User: What surface does this minibinder cover on the DUF4274 domain-containing protein from Sedimenticola selenatireducens?

Target: MIDRKARDKAAEHIRRFISGQISNFKLEKDTPNTEDRGVLAIYHSLWCYYDDFIEHKLSGEMALPDETLRQLTRWVIFLHSDEEYLWPAISYPGVRPIEHGFFSKLLNGPDKEQKFMAAGDYSVWPFIDKDTYNIARKRPKLLSAKVNGSTNSDNQ

Starting binder: PNYIEHFLMWAQIFEQAKDRELKLFALRKMARGAEKVIEEFSGLKSEEYLKVRDELREIIEEVKKGTDKPEEVHEKLVKVFLRFVEIIKKELQ

Folding the sequences together gives this model.
């Protein structure tokens, strides 16, 4: 199920969060109410990147590395697409793999993670494979531009 | 979201973290997960449950204030949280 309105809202808010424009509390407050599994998977994974008790932005000492920002930008590209989220259910899917030890084994974590990873090409998560990702990254971000009231042109 | 799973995932990240800031971040994530479990099961009233809940709350507050002994607090938080979960499971049966 694709909730286009929720995806557009999520893409706008998440882009602002990862660029340091809005705080973690603002991001949580504005989380769309949706059944779109892609939106839910992305928000649940984003929870791992910010504090629960202190309002902050992703700036200064809290700034994300460039490699991580490229990964999160791919998540925003997914939200601008109309691709179905085809991955099996798992907690915090966007921050896998994790190192498994005593605590994760209590959750059957290694088996669940293996089955999850086997569903597609995780290097382009939340996209299922590189082909769908490469097609989506070439498309204009038309809905993002309308929501923000700004013009966004990829051909500058 | 499954807050017991949340706690355990961050307990694992704490164990594997190489720097102090990540350890403290993971500890706060564990504390938030524990808060959510307390909230979810706030209807339980046995003496054993309430005693462990209050002990858990004290550790959560220690995390929120900041600690210079994150390994000690992590060990204590894990021990008390797992006991709390066992009590909850027993009382729901």

Advisor: It covers helices and loops bearing the target's aromatic W47, F53, Y92 and F103 and acidic D51, D52 and E99. All structures and binding effects here are computed; none of these binders has been made or assayed. Swaps always name binder residues, and the partners they touch are the target's.

User: What does Q16->K + A31->E do? Q16 hydrogen-bonds to E99, and A31 rests against F53.

Advisor: It is predicted to weaken binding sharply, leaving no reliable bound structure. A charged glutamate may suit the F53 ring poorly, though neither swap is tried alone.

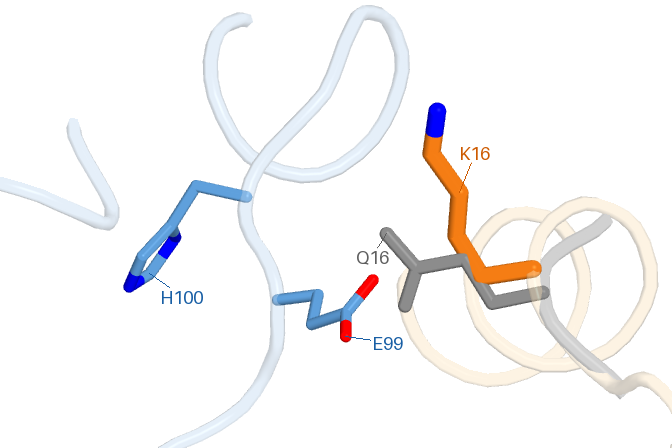
Q16->K overlaid on the starting pose near E99 and H100, with the old side chain gray, the new orange and target residues blue. Only one of the repeated predictions is pictured each time, with dashes for its possible hydrogen bonds; only those that persist from model to model count as bonds in the text.

User: And H6->W + L8->I + Q12->T + F25->Q? H6 touches W47 and Y92, L8 meets F103, L106 and L107, Q12 hydrogen-bonds to the G101 and F103 backbone, and F25 lies against Y50 and D51.

Advisor: Predicted affinity is higher, making this candidate the current lead. W6 loses histidine's hydrogen bond to Y92 but spans W47, C48 and Y92, while I8 meets F103, S104 and L107. T12 and Q25 only graze the target. Elsewhere, the binder's P1 gains W47, N2 gains Y92, and L82 gains F103. Tryptophan's broader ring may fill the aromatic patch better, but the credit belongs to the set.

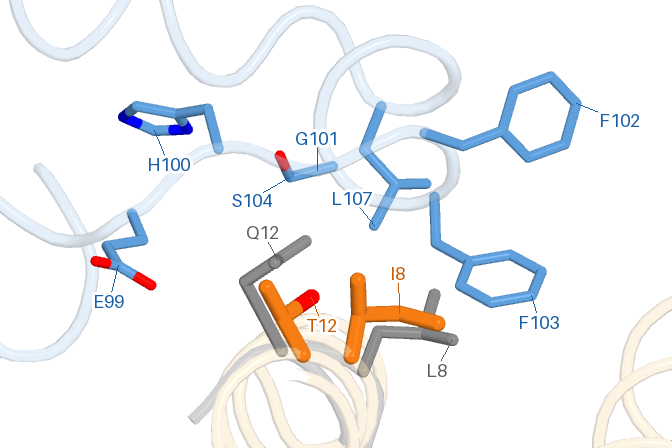
Q12->T and L8->I beside target residues E99 through S104 and L107.

User: What about P1->G + N2->L + R32->L + E35->Q? P1 sits on H44 and W47, N2 makes a backbone hydrogen bond to Y92, R32 touches D52, and both R32 and E35 meet F53.

Advisor: This is expected to hurt badly. L2 and L32 keep their partners, but G1 loses steady contact and Q35 only brushes F53. The binder's E5 also loses its salt bridge to R96, and L82 leaves F103. These losses probably add up.

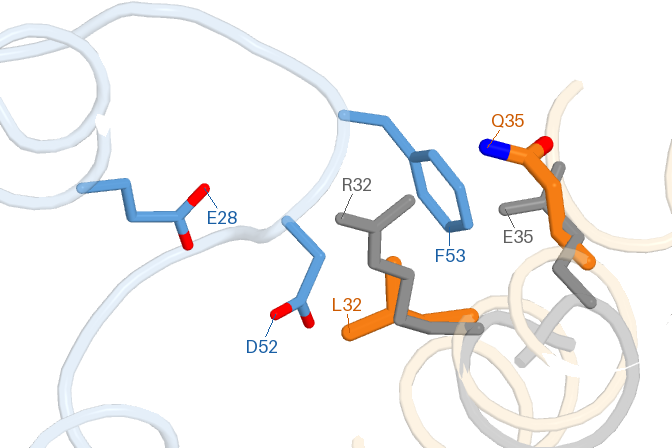
R32->L and E35->Q near target E28, D52 and F53.

User: How does W6->M + M9->V + R28->K + E35->F fare? W6 covers the W47 patch, M9 touches Y92 and I98, R28 pairs with D51, and R28 and E35 flank F53.

Advisor: Predicted affinity is far lower, and the binder's placement is uncertain. Smaller side chains at 6 and 9 may leave gaps, and lysine lacks arginine's flat, multiply hydrogen-bonding tip.

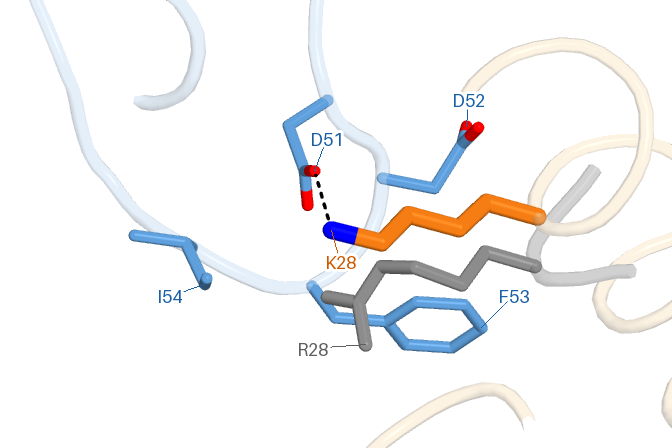
R28->K beside target D51, D52, F53 and I54.

User: And N2->L + R28->I + K29->T + V78->I? N2 bonds to Y92, R28 pairs with D51, and V78 touches F103. K29 salt-bridges D52 and hydrogen-bonds to the W47 and Y50 backbone.

Advisor: The candidate is predicted to weaken binding greatly, with no dependable complex. Removing the positive charges facing neighbouring aspartates is a plausible cause.

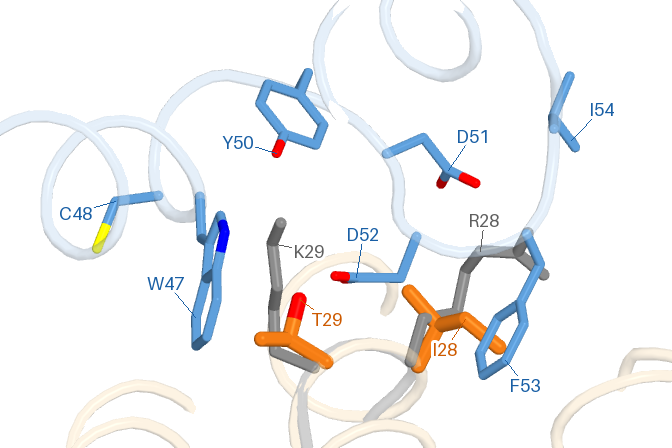
K29->T and R28->I overlaid on the lead's pose, near target W47, Y50, D51 and D52.

User: What of N2->D + K64->R? N2 has its backbone bond to Y92, and K64 leans on F53.

Advisor: Predicted affinity is about the same, so the current lead stays. D2 makes backbone bonds to S91 and Y92, and R64 still meets F53. Gains, including a salt bridge from binder R32 to target E28, may offset R32 and E35 leaving F53 and E5 losing its bond to S91.

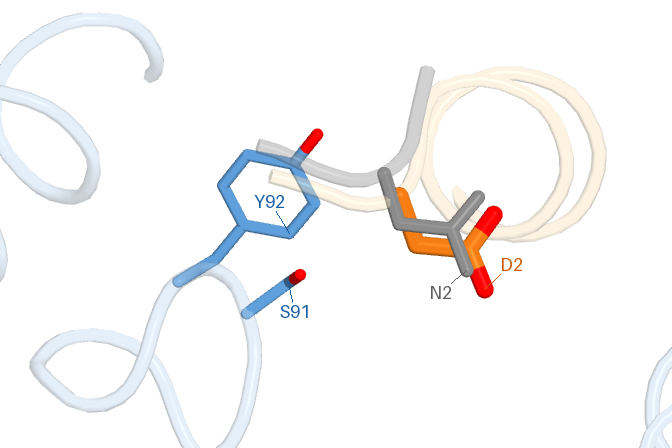
N2->D beside target S91 and Y92.

User: Suppose it is W6->R + Q16->E, where W6 touches W47, C48 and Y92, and Q16 touches E99?

Advisor: That is expected to hurt severely, and no convincing bound arrangement emerges. Arginine brings charge into a largely nonpolar patch, while glutamate may repel E99; either could be responsible.

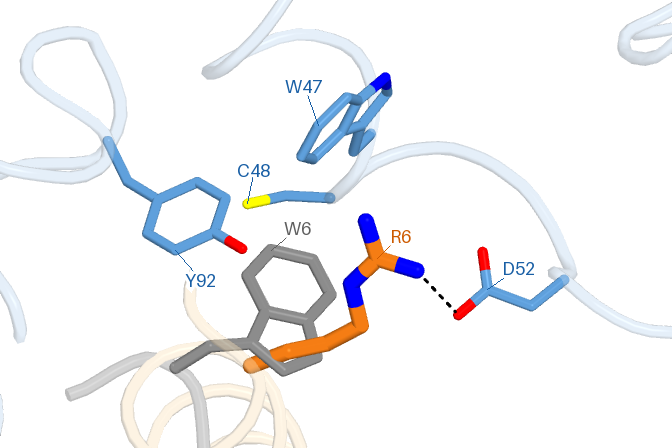
W6->R among target W47, C48, D52 and Y92.

User: How about Y3->F + E5->S + Q25->E + K29->L? Y3 rests on W47, E5 bonds to S91 and R96, Q25 grazes C48, and K29 pairs with D52.

Advisor: Predicted affinity drops steeply, without a trustworthy structure to inspect. Serine and leucine cannot form the old salt bridges, which may explain it.

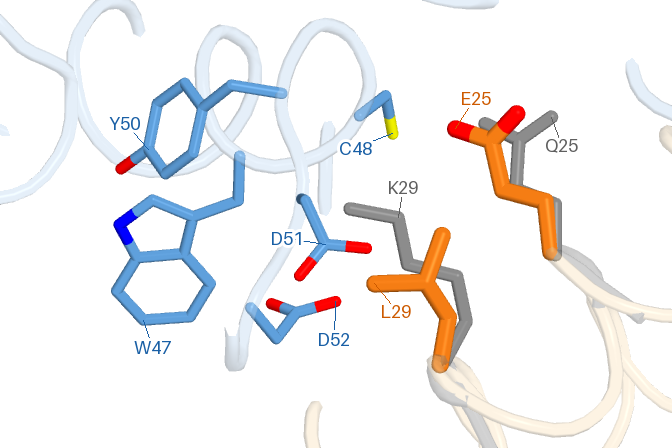
K29->L and Q25->E overlaid on the lead's pose, near target W47, C48, Y50, D51 and D52.

User: And Q16->K + R28->Q? Q16 touches E99, while R28 engages D51 and F53.

Advisor: The pair is predicted to weaken binding greatly, leaving the docking unresolved. Neutral glutamine cannot salt-bridge D51, a likely cost, although K16 could contribute too.

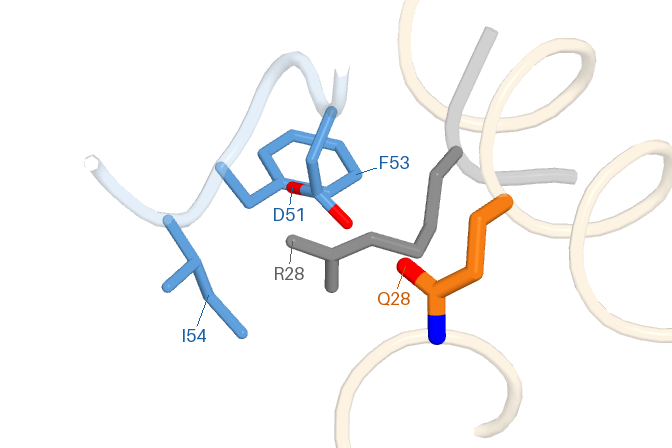
R28->Q beside target D51, F53 and I54.

User: What happens with P1->M + N2->L + I8->L + E15->K? P1 touches H44 and W47, N2 bonds to Y92, I8 meets F103, S104 and L107, and E15 skims F103.

Advisor: Predicted affinity is much lower. L2 spreads over H44, W47, S91 and Y92, but M1 hardly reaches S91. L8 loses S104, K15 has no stable partner, and the binder's L82 leaves F103. Thinner packing around F103 may outweigh what L2 adds.

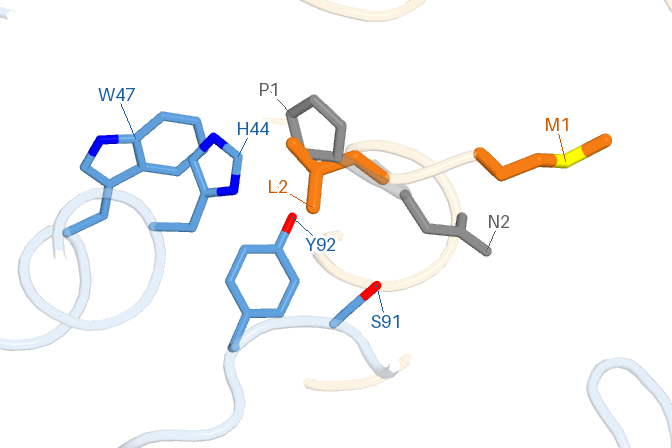
N2->L and P1->M near target H44, W47, S91 and Y92.

User: And N2->S + K29->Y? N2 bonds to Y92, and K29 to W47, Y50 and D52.

Advisor: These swaps are expected to hurt greatly, and the binder finds no clear position. A bulky, neutral tyrosine probably cannot replace a charged amine nestled between an acid and backbone oxygens.

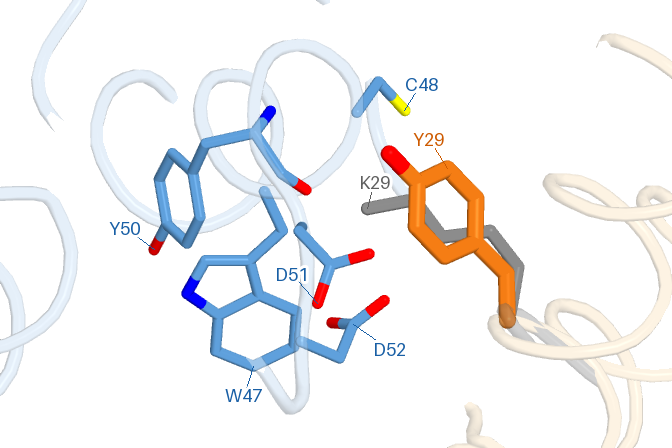
K29->Y overlaid on the lead's pose, near target W47, Y50 and D52.

User: What about P1->T + Q16->K + Q25->F + K29->L? P1 meets H44 and W47, Q16 touches E99, Q25 brushes C48, and K29 pairs with D52.

Advisor: Binding is predicted to weaken sharply, with no credible complex. Restoring the original F25 does not rescue this combination, and the loss of K29 is again a suspect.

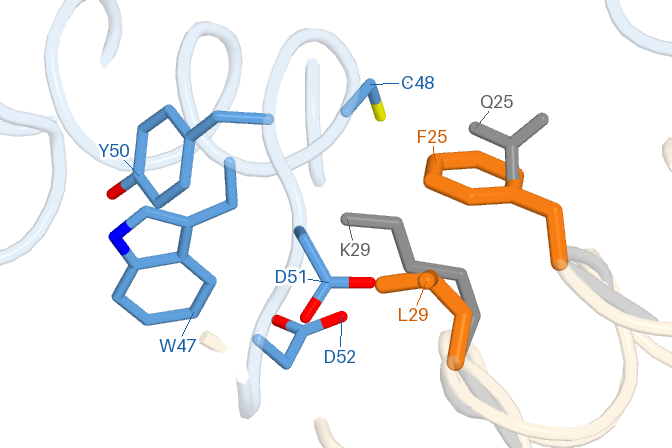
K29->L and Q25->F overlaid on the lead's pose, near target C48, Y50, D51 and D52.

User: How does I4->Q + K64->R do? I4 has no consistent target contact, and K64 touches F53.

Advisor: Predicted affinity is far lower. Q4 just reaches L107 and R64 stays on F53, so the contacts do not explain the drop.

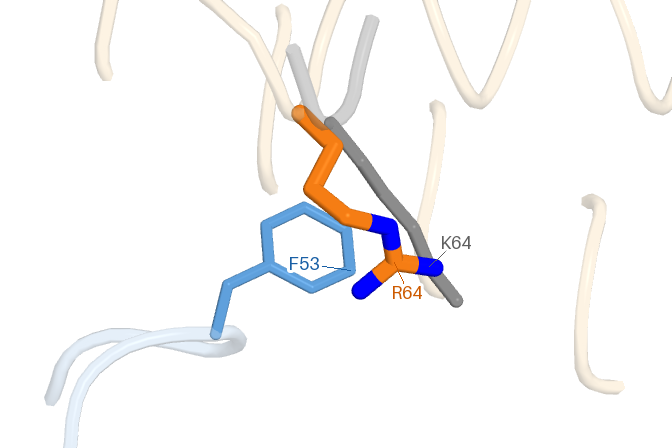
K64->R beside target F53.

User: And E5->N + K29->R + R32->A + V78->E? E5 bonds to S91 and R96, K29 pairs with D52, R32 lies on D52 and F53, and V78 meets F103.

Advisor: This candidate is expected to hurt heavily, and its binding geometry is unclear. Arginine keeps the charge but may not fit lysine's niche. Losing the R96 salt bridge, trimming R32 or placing an acid against F103 could equally matter.

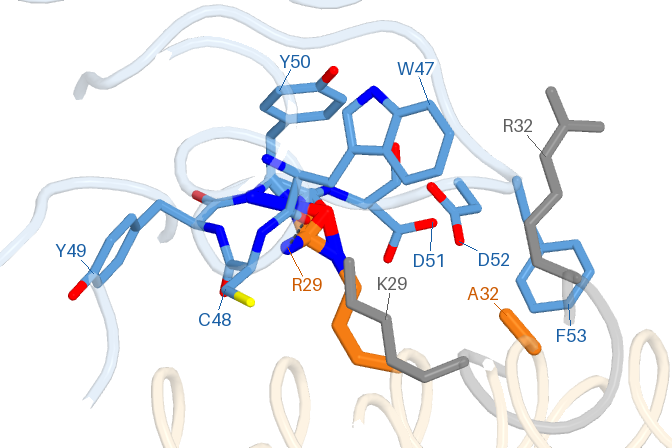
K29->R and R32->A beside target residues W47 through F53.

User: What does Q16->R + L82->I do? Q16 rests against E99, and L82 against F103.

Advisor: It is predicted to strengthen binding greatly and becomes the current lead. R16 adds a salt bridge to E99, and I82 settles against L106. The binder's P1 gains Y92 and N2 gains a backbone bond to S91, while E5 loses its S91 bond. The new charge pair plausibly helps, yet every candidate with K16 fares poorly. Their other swaps, arginine's longer reach or a benefit from I82 could account for the difference.

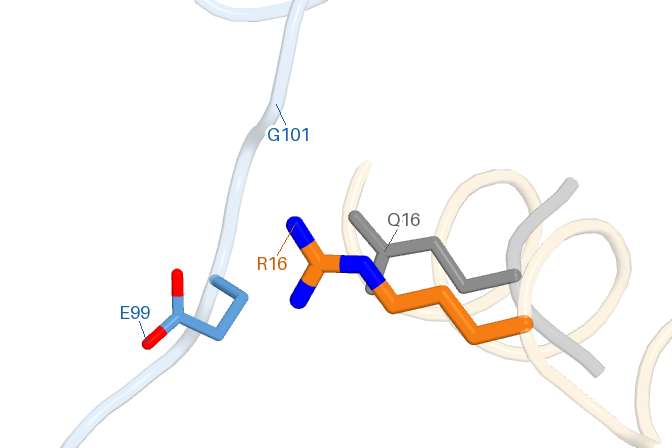
Q16->R beside target E99 and G101.

User: Which design is best overall?

Advisor: The current lead, carrying H6->W + L8->I + Q12->T + Q16->R + F25->Q + L82->I. Its predicted affinity is far higher than the starting binder's, and its interface is modelled with confidence.

Final binder: PNYIEWFIMWATIFERAKDRELKLQALRKMARGAEKVIEEFSGLKSEEYLKVRDELREIIEEVKKGTDKPEEVHEKLVKVFIRFVEIIKKELQ

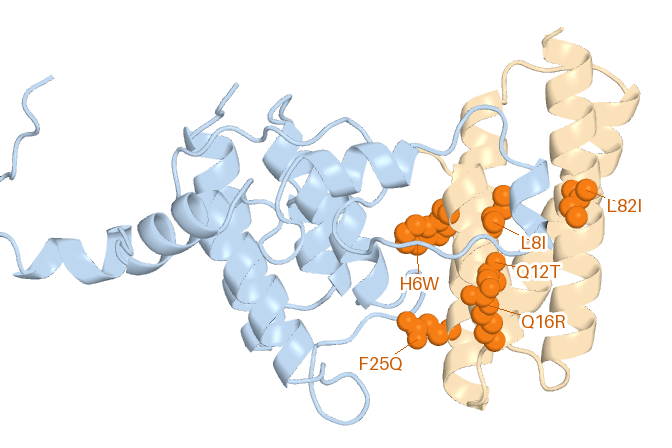
The whole final complex, with the target pale blue, the binder pale orange and side chains that differ from the start as orange spheres.

User: What does this target want from a binder?

Advisor: The predictions favor positive side chains facing its acidic loops: binder R28 at D51, K29 at D52 and the nearby backbone, and R16 at E99. Binder E5 supplies the opposite charge for target R96.

They also favor nonpolar cover. Tryptophan at 6, alongside P1 and Y3, covers the target's W47 and Y92 patch, while I8, V78 and I82 meet the region around F103 and L106. The binder's small A31 and longer neighbours surround target F53.

The modelled results argue against replacing R28 or K29, even with the other basic residue, against giving up W6 or P1, and against placing new acids beside target E99, F53 or F103. Every candidate combines swaps, so each single-position preference remains an inference.